A surface that mixes greasy side chains, acidic groups and exposed backbone sets a binder three chemical tasks: covering the nonpolar patches, accommodating the charges and supplying hydrogen-bond partners. The target here, a bacterial toxin of the BrnT family, presented such a surface to a nanobody. All structures and all changes in binding came from computation, and none from measurement.

Target sequence: MPSDIVCTVQENYVEHYSLGMEFEWDETKAATNQKKHGVSFEEAKTVFDNPLALIFDDEEHSVDEHREIIIGHSRNNRLLLVSYTERPNAIRIISARLATRREREDYEQNAF

Starting nanobody: EVQLVESGGGLVQAGGSLRLSCVASGITGKLRSMAWYRQPPGNERDWVATIVASVTNYADSVKGRFTVSRDNAKNTLYLQMNSLEPEDTATYYCWDVNRNIWGQGTLVTVSS

Predicted starting complex, target first:
Amino acid sequence: MPSDIVCTVQENYVEHYSLGMEFEWDETKAATNQKKHGVSFEEAKTVFDNPLALIFDDEEHSVDEHREIIIGHSRNNRLLLVSYTERPNAIRIISARLATRREREDYEQNAF
Amino acid sequence: EVQLVESGGGLVQAGGSLRLSCVASGITGKLRSMAWYRQPPGNERDWVATIVASVTNYADSVKGRFTVSRDNAKNTLYLQMNSLEPEDTATYYCWDVNRNIWGQGTLVTVSS
């Protein structure tokens, strides 16, 4: 899907908003996640564009690598929880799902 | 106890540059989802930039001229402002989104 995301190489086409941060994921896990949770990883990455997103450590799953959870509305205006890890030059999305009712209530209290 | 203190504002001529700093004190842990907002004289507070898990986003009016960054070793958020215009005149505030804490603001005045 492609094409003019590719790159700007001139100063007036500075890619600071995309520089140094790319997203990656396992395509098989993305397909499984879509079937299980109804959330594509393409949608999940849009949560990172939301200025109201909140980030928490995932201490339960941070044994071998540091995992975090981001909570926020996607571009499709759905409140998602996205599990990810930060790699040197990328964010690796591990899973994504809709917030439960309780999680939405908690998010709305903290956001206000 | 938790406080955000902005600094680096001042008077600058159009075309000039300033670097704003926002130092967080009294926190446990690291800076997570952070943002810069600004309030022009007599106007509402407007979003300027966010940094969420190292993903940066900018208002259209500052894109390509401003750069947000974060140094978690120093618990400091930065806003590098280049090619300043008189319309950038405002009080600039940093916001710790997770903790819902605002700084006191630092005034930037851009003269023509």

Numbering runs sequentially along each chain, without an antibody scheme. Each round mutated the working design, the best nanobody so far.

Round one put leucine in place of Arg32 in CDR1 and tyrosine in place of Asn98 in CDR3. Computed binding went down sharply, and no reliable complex emerged. Arg32 had formed salt bridges with the toxin's Asp57 and Glu68, which leucine cannot do. Asn98 had hydrogen-bonded to the backbone of the toxin's Ile55, a task probably ill suited to a long aromatic side chain.

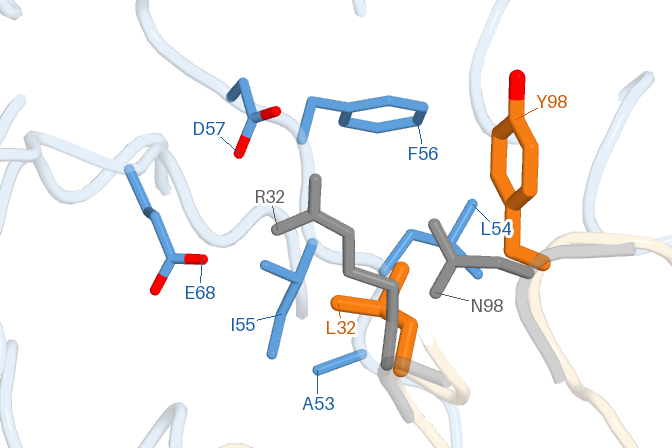
Leucine at 32 and tyrosine at 98, overlaid on the earlier pose near the toxin's Ile55, Asp57 and Glu68, with old side chains gray, new ones orange and target residues blue. The close-ups each come from a single predicted structure, whose polar contacts are dashed; the description keeps to bonds found in a majority of the models.

With isoleucine in place of Ala53 and alanine in place of Val55, both in CDR2, round two had a strongly negative predicted effect. Ala53 had rested against the toxin's Phe48 and Tyr84, and Val55 against its Met21, Phe23 and Phe48. The variant could not be placed with confidence, perhaps because one mutation crowded this hydrophobic patch while the other left it underfilled.

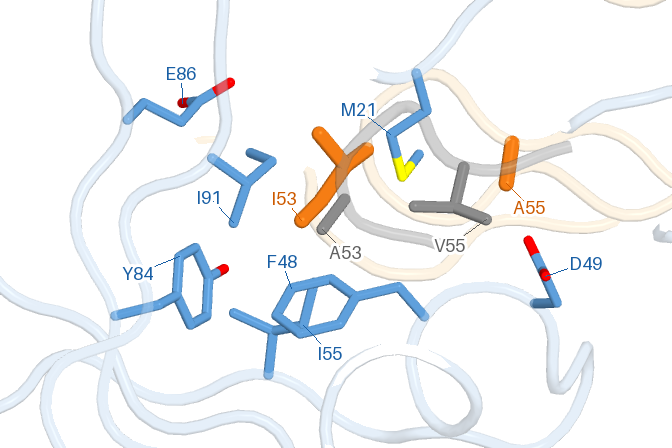
Isoleucine at 53 and alanine at 55 beside the toxin's Met21, Phe48 and Tyr84.

Round three combined lysine in place of Ser54 in CDR2 with leucine in place of Val97 in CDR3, and was expected to reduce affinity. Serine had hydrogen-bonded to the toxin's Glu86. Lysine lay along Met21 and Glu86 and bonded instead to the backbone of Arg87 and Pro88, forming no salt bridge. Leucine kept only the first of valine's two target partners, Leu52 and Leu54.

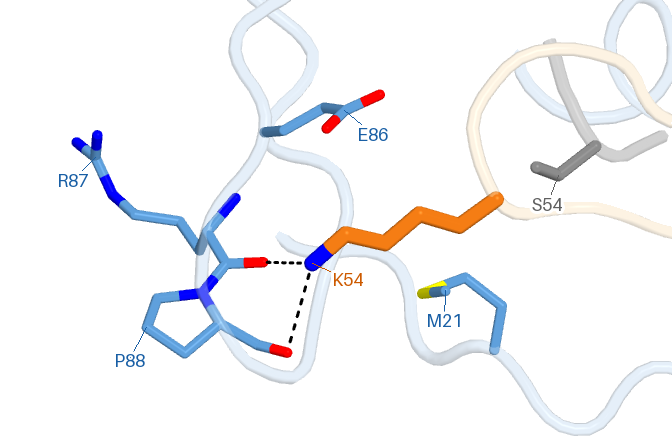
Lysine at 54 among the toxin's Met21, Glu86, Arg87 and Pro88.

In round four, isoleucine in place of Ser33 in CDR1 and alanine in place of Asn98 were predicted to be very harmful. The original residues had hydrogen-bonded to the toxin's backbone at Ala53 and Ile55, respectively. Neither new side chain can form such a bond, which may explain why no dependable pose was found.

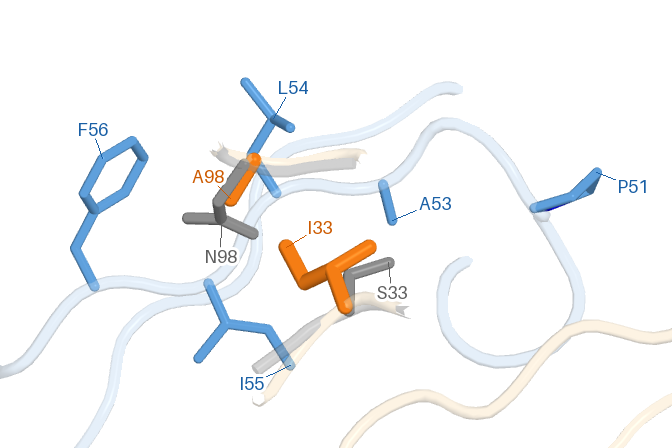
Isoleucine at 33 and alanine at 98, overlaid on the earlier pose by the toxin's Ala53 and Ile55.

Round five placed arginine at Lys30 in CDR1 and isoleucine at Val97. Computed binding fell steeply, leaving the binding mode uncertain. Lys30 had paired with the toxin's Glu68, and Val97 had touched its Leu52 and Leu54. Since the mutations preserved charge and hydrophobicity, these contacts did not explain so large a loss.

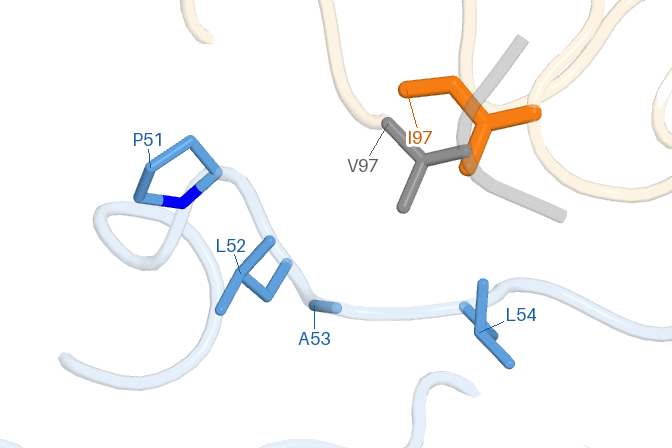
Isoleucine at 97 near the toxin's Leu52 and Leu54.

For round six, threonine in place of Asn57 in CDR2 and glutamine in place of Asn98 gave a negative predicted effect. Threonine still met the toxin's Asp49 and added Leu19, while glutamine kept both the Leu54 contact and the bond to the Ile55 backbone. No partner was lost, so the cause remained unclear.

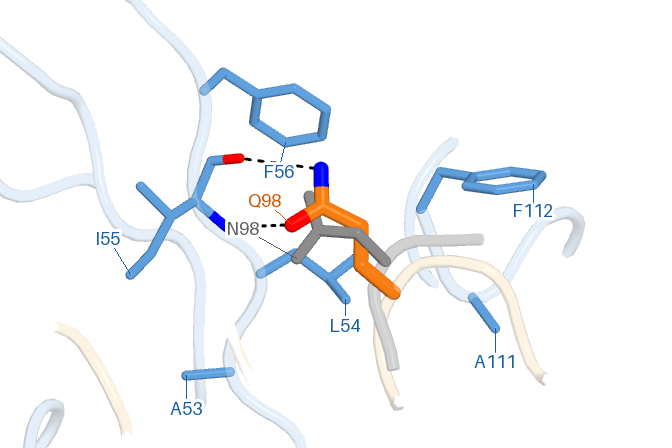
Glutamine at 98 alongside the toxin's Leu54 and Ile55.

Lysine in place of Ala53 and histidine in place of Asn57, in round seven, were expected to reduce affinity greatly. No credible complex was obtained. Lysine would have brought length and charge to the spot where a methyl group met the toxin's Phe48 and Tyr84, plausibly a poor fit. Histidine also changed the shape presented to its Asp49.

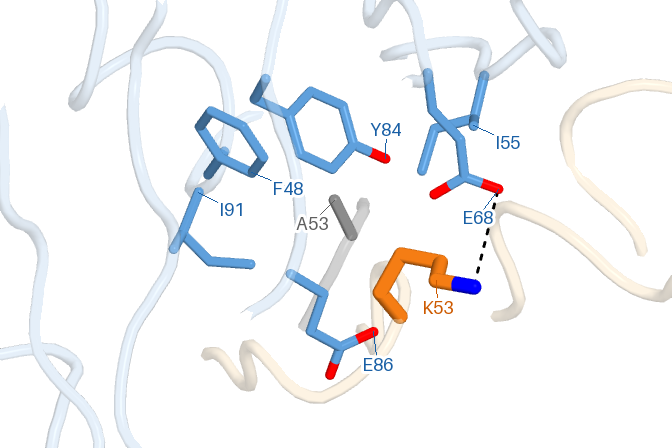
Lysine at 53 near the toxin's Phe48, Tyr84 and Glu86.

Round eight brought arginine in place of Ser54 and leucine in place of Asn98. The pair was predicted to be severely harmful, and the pose became unreliable. Arginine complemented the toxin's Glu86 in charge but may have been too long for serine's position. Leucine, although close to asparagine in size, lacked the amide for bonding to the toxin's Ile55 backbone.

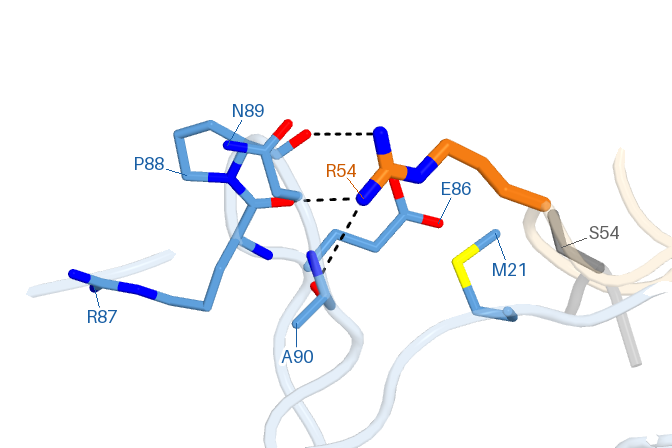
Arginine at 54 by the toxin's Met21, Glu86 and Arg87.

When round nine put glycine in place of both Ser54 and Asn98, computed binding went down. Gly54 only grazed the toxin's Met21 and Glu86, and Gly98 hardly reached its Leu54. The complex persisted without either hydrogen bond, though their loss, along with glycine's flexibility, could account for the decline.

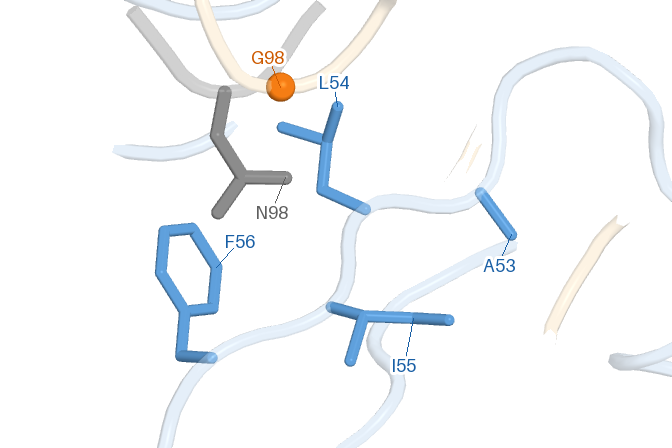
Glycine at 98 opposite the toxin's Leu54 and Ile55.

Round ten paired phenylalanine in place of Thr50 in CDR2 with leucine in place of Val97, and the predicted effect was negative. The ring kept threonine's contact with the toxin's Pro51 and added Asn50. However, leucine again missed the toxin's Leu54, and the nanobody's Asn57 parted from Asp49, suggesting that extra bulk disturbed the surrounding fit.

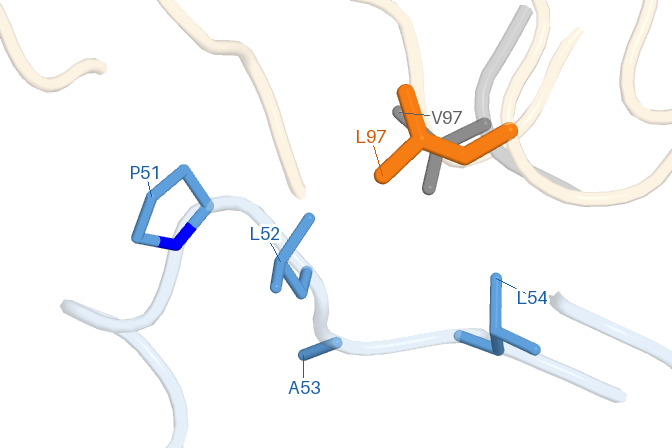
Leucine at 97 next to the toxin's Leu52 and Leu54.

In round eleven, isoleucine in place of Val52 in CDR2 and glutamine in place of Asn98 were predicted to be harmful. Isoleucine reached the toxin's Pro51 as well as Ile55, and glutamine leaned on Ile55 while keeping its backbone bond. Meanwhile the nanobody's Val97 lost the toxin's Leu52, so the longer side chains may have gained packing at a neighbour's expense.

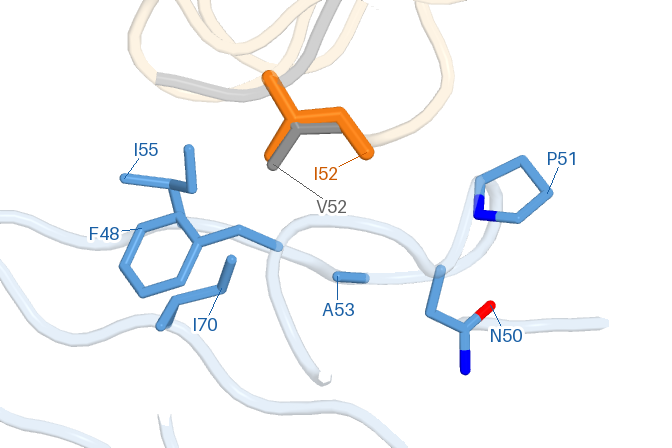
Isoleucine at 52 with the toxin's Phe48, Pro51 and Ile55.

Round twelve introduced leucine in place of Thr50 and tryptophan in place of Val52. Computed binding dropped a long way, with no trustworthy pose. The smaller originals had sat against the toxin's Pro51 and Ile55, and enlarging both probably demanded more room than that surface allowed.

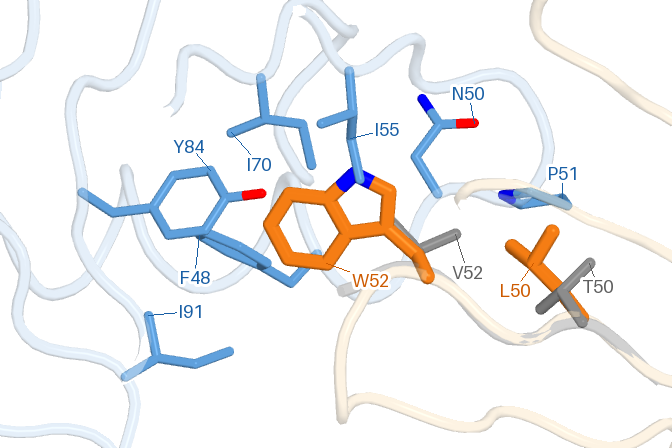
Leucine at 50 and tryptophan at 52, overlaid on the earlier pose near the toxin's Phe48, Pro51 and Ile55.

Tyrosine in place of Thr56 in CDR2 and serine in place of Val97, in round thirteen, were expected to enhance affinity. Serine traded valine's packing on the toxin's Leu52 and Leu54 for a hydrogen bond to its Ala53 backbone. Tyrosine brushed the toxin's Ser18 and Leu19, where threonine had made no steady contact, and the nanobody's Val52 left Ile55. The new bond was a plausible source of the gain, though tyrosine may have contributed. Both mutations entered the working design.

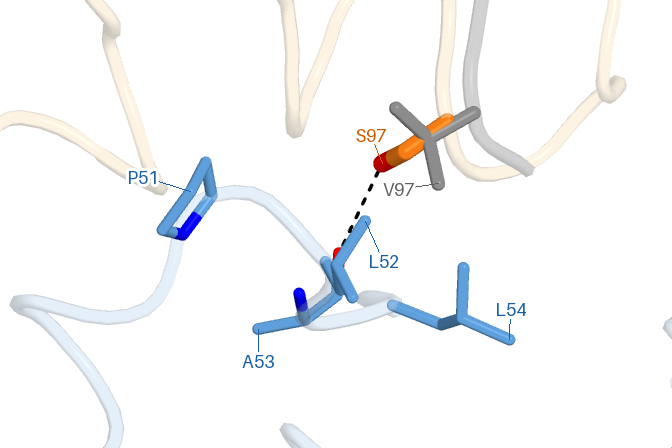
Serine at 97 beside the toxin's Leu52, Ala53 and Leu54.

Round fourteen put threonine in place of Asn57 and valine back in place of Ser97, and computed binding went down. Asn57 had by then been hydrogen-bonding to the toxin's Asp49, which threonine merely touched. Valine gave up the Ala53 bond for the old leucine contacts. The pose shifted, restoring contacts from the nanobody's Lys30, Trp47 and Val52 while Asn98 lost its packing on the toxin's Ile55. The two hydrogen bonds seemed worth more than the recovered contacts.

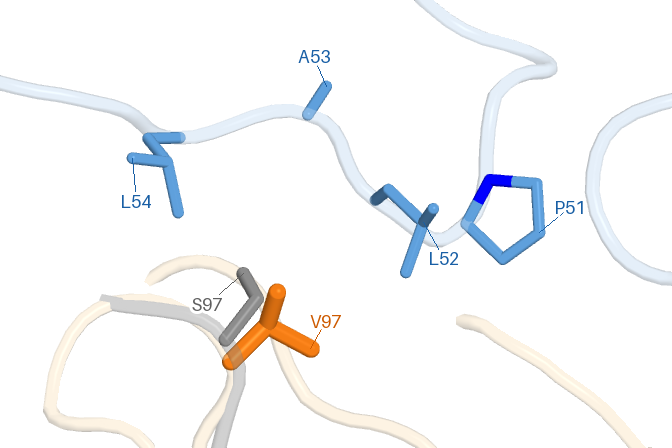
Valine at 97 facing the toxin's Leu52, Ala53 and Leu54.

In round fifteen, arginine in place of Tyr56 and tyrosine in place of Asn57 had a large negative predicted effect. The complex could not be modelled confidently. Tyr56 had only skimmed the toxin's Ser18 and Leu19, so exchanging the compact amide bonded to Asp49 for a ring was the likelier problem, although the two were not tested separately.

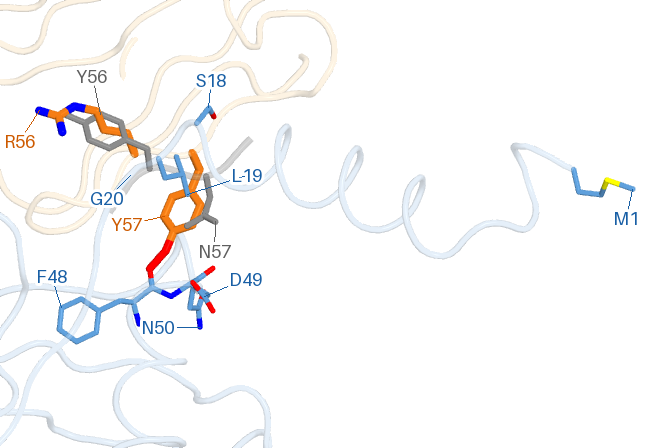
Arginine at 56 and tyrosine at 57 near the toxin's Ser18, Leu19 and Asp49.

Round sixteen used alanine in place of Thr50 and leucine in place of Tyr58, both in CDR2, and was predicted to be helpful. Alanine still met the toxin's Pro51, while position 58 had no lasting target contact before or after. The pose shifted, and the framework's Trp47 regained Pro51. Smaller side chains may have let the nanobody settle around that proline. Both mutations were carried forward.

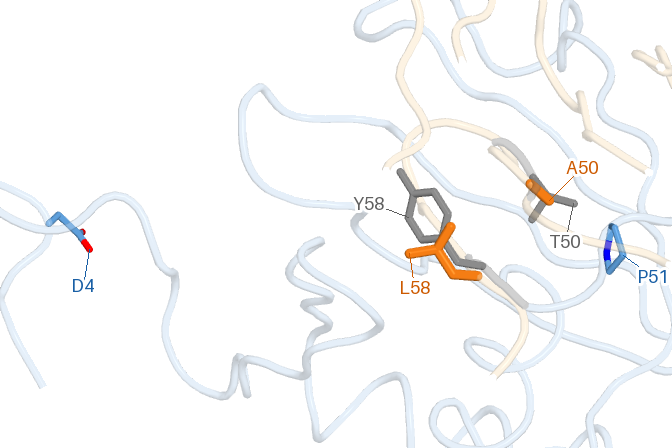
Alanine at 50 and leucine at 58 with the toxin's Asp4 and Pro51.

With arginine in place of Ala50 and valine in place of Tyr56, round seventeen was expected to reduce affinity drastically. No convincing pose remained. A long, charged side chain probably fitted badly against the toxin's Pro51, consistent with the earlier enlargements at 50. Valine also removed the ring that had lightly touched the toxin's Leu19.

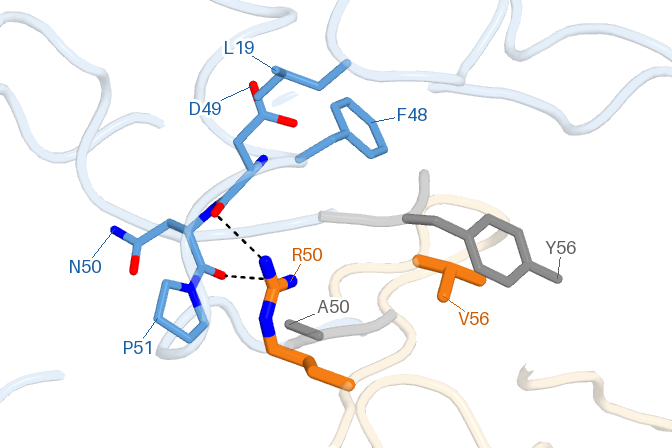
Arginine at 50 and valine at 56 near the toxin's Leu19 and Pro51.

Round eighteen put asparagine in place of Ser54 and lysine in place of Asn100 in CDR3. The predicted effect was negative. Asparagine kept the bond to the toxin's Glu86 and added Met21, and lysine made firmer contact with its Asn110. But the pose moved: the nanobody's Trp95 lost the toxin's Leu52, and Ser97 switched its backbone partner from Ala53 to Pro51. These disruptions apparently outweighed the additions, and the working design stood.

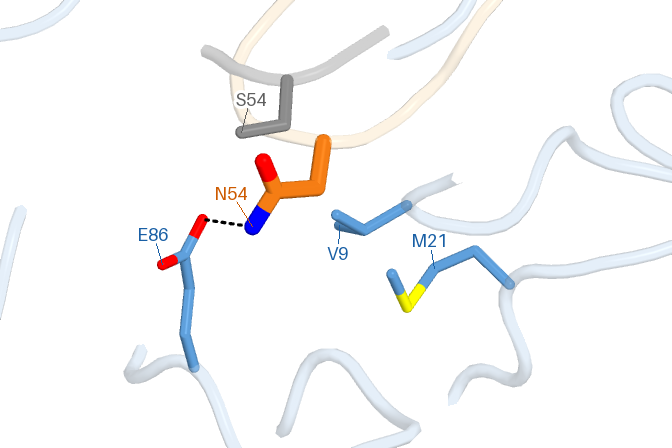
Asparagine at 54 by the toxin's Met21 and Glu86.

The best design was therefore that of round sixteen, carrying Ala50, Tyr56, Leu58 and Ser97. Its interface was modelled with confidence, and its predicted binding was far better than at the start.

Final nanobody: EVQLVESGGGLVQAGGSLRLSCVASGITGKLRSMAWYRQPPGNERDWVAAIVASVYNLADSVKGRFTVSRDNAKNTLYLQMNSLEPEDTATYYCWDSNRNIWGQGTLVTVSS

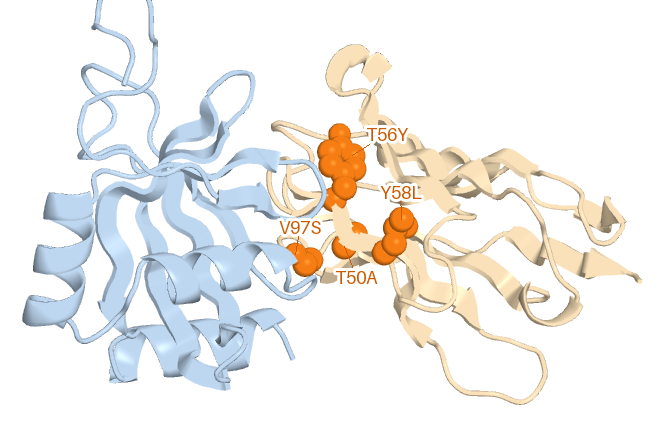
The whole final complex, with the toxin pale blue, the nanobody pale orange and the side chains that differ from the start as orange spheres.

The predictions favored short polar side chains facing the toxin's backbone: the nanobody's Ser33 and Ser97 at Ala53, Asn98 at Ile55, and Asn57 at Phe48, beside Asp49. The toxin's Glu86 was best served by serine at 54, and its Asp57 and Glu68 by arginine at 32. Compact nonpolar residues at nanobody positions 52, 53 and 55 covered the patch formed by the toxin's Phe23, Phe48 and Tyr84. The nanobody's Ala50 and Trp47 met the toxin's Pro51, and Trp95 its Leu52.

Because mutations came in pairs, each preference remained an inference. Taken together, the predictions argued against enlarging nanobody positions 50, 52, 53, 54 or 97, against long basic side chains in CDR2, and against giving up the asparagines at 57 and 98.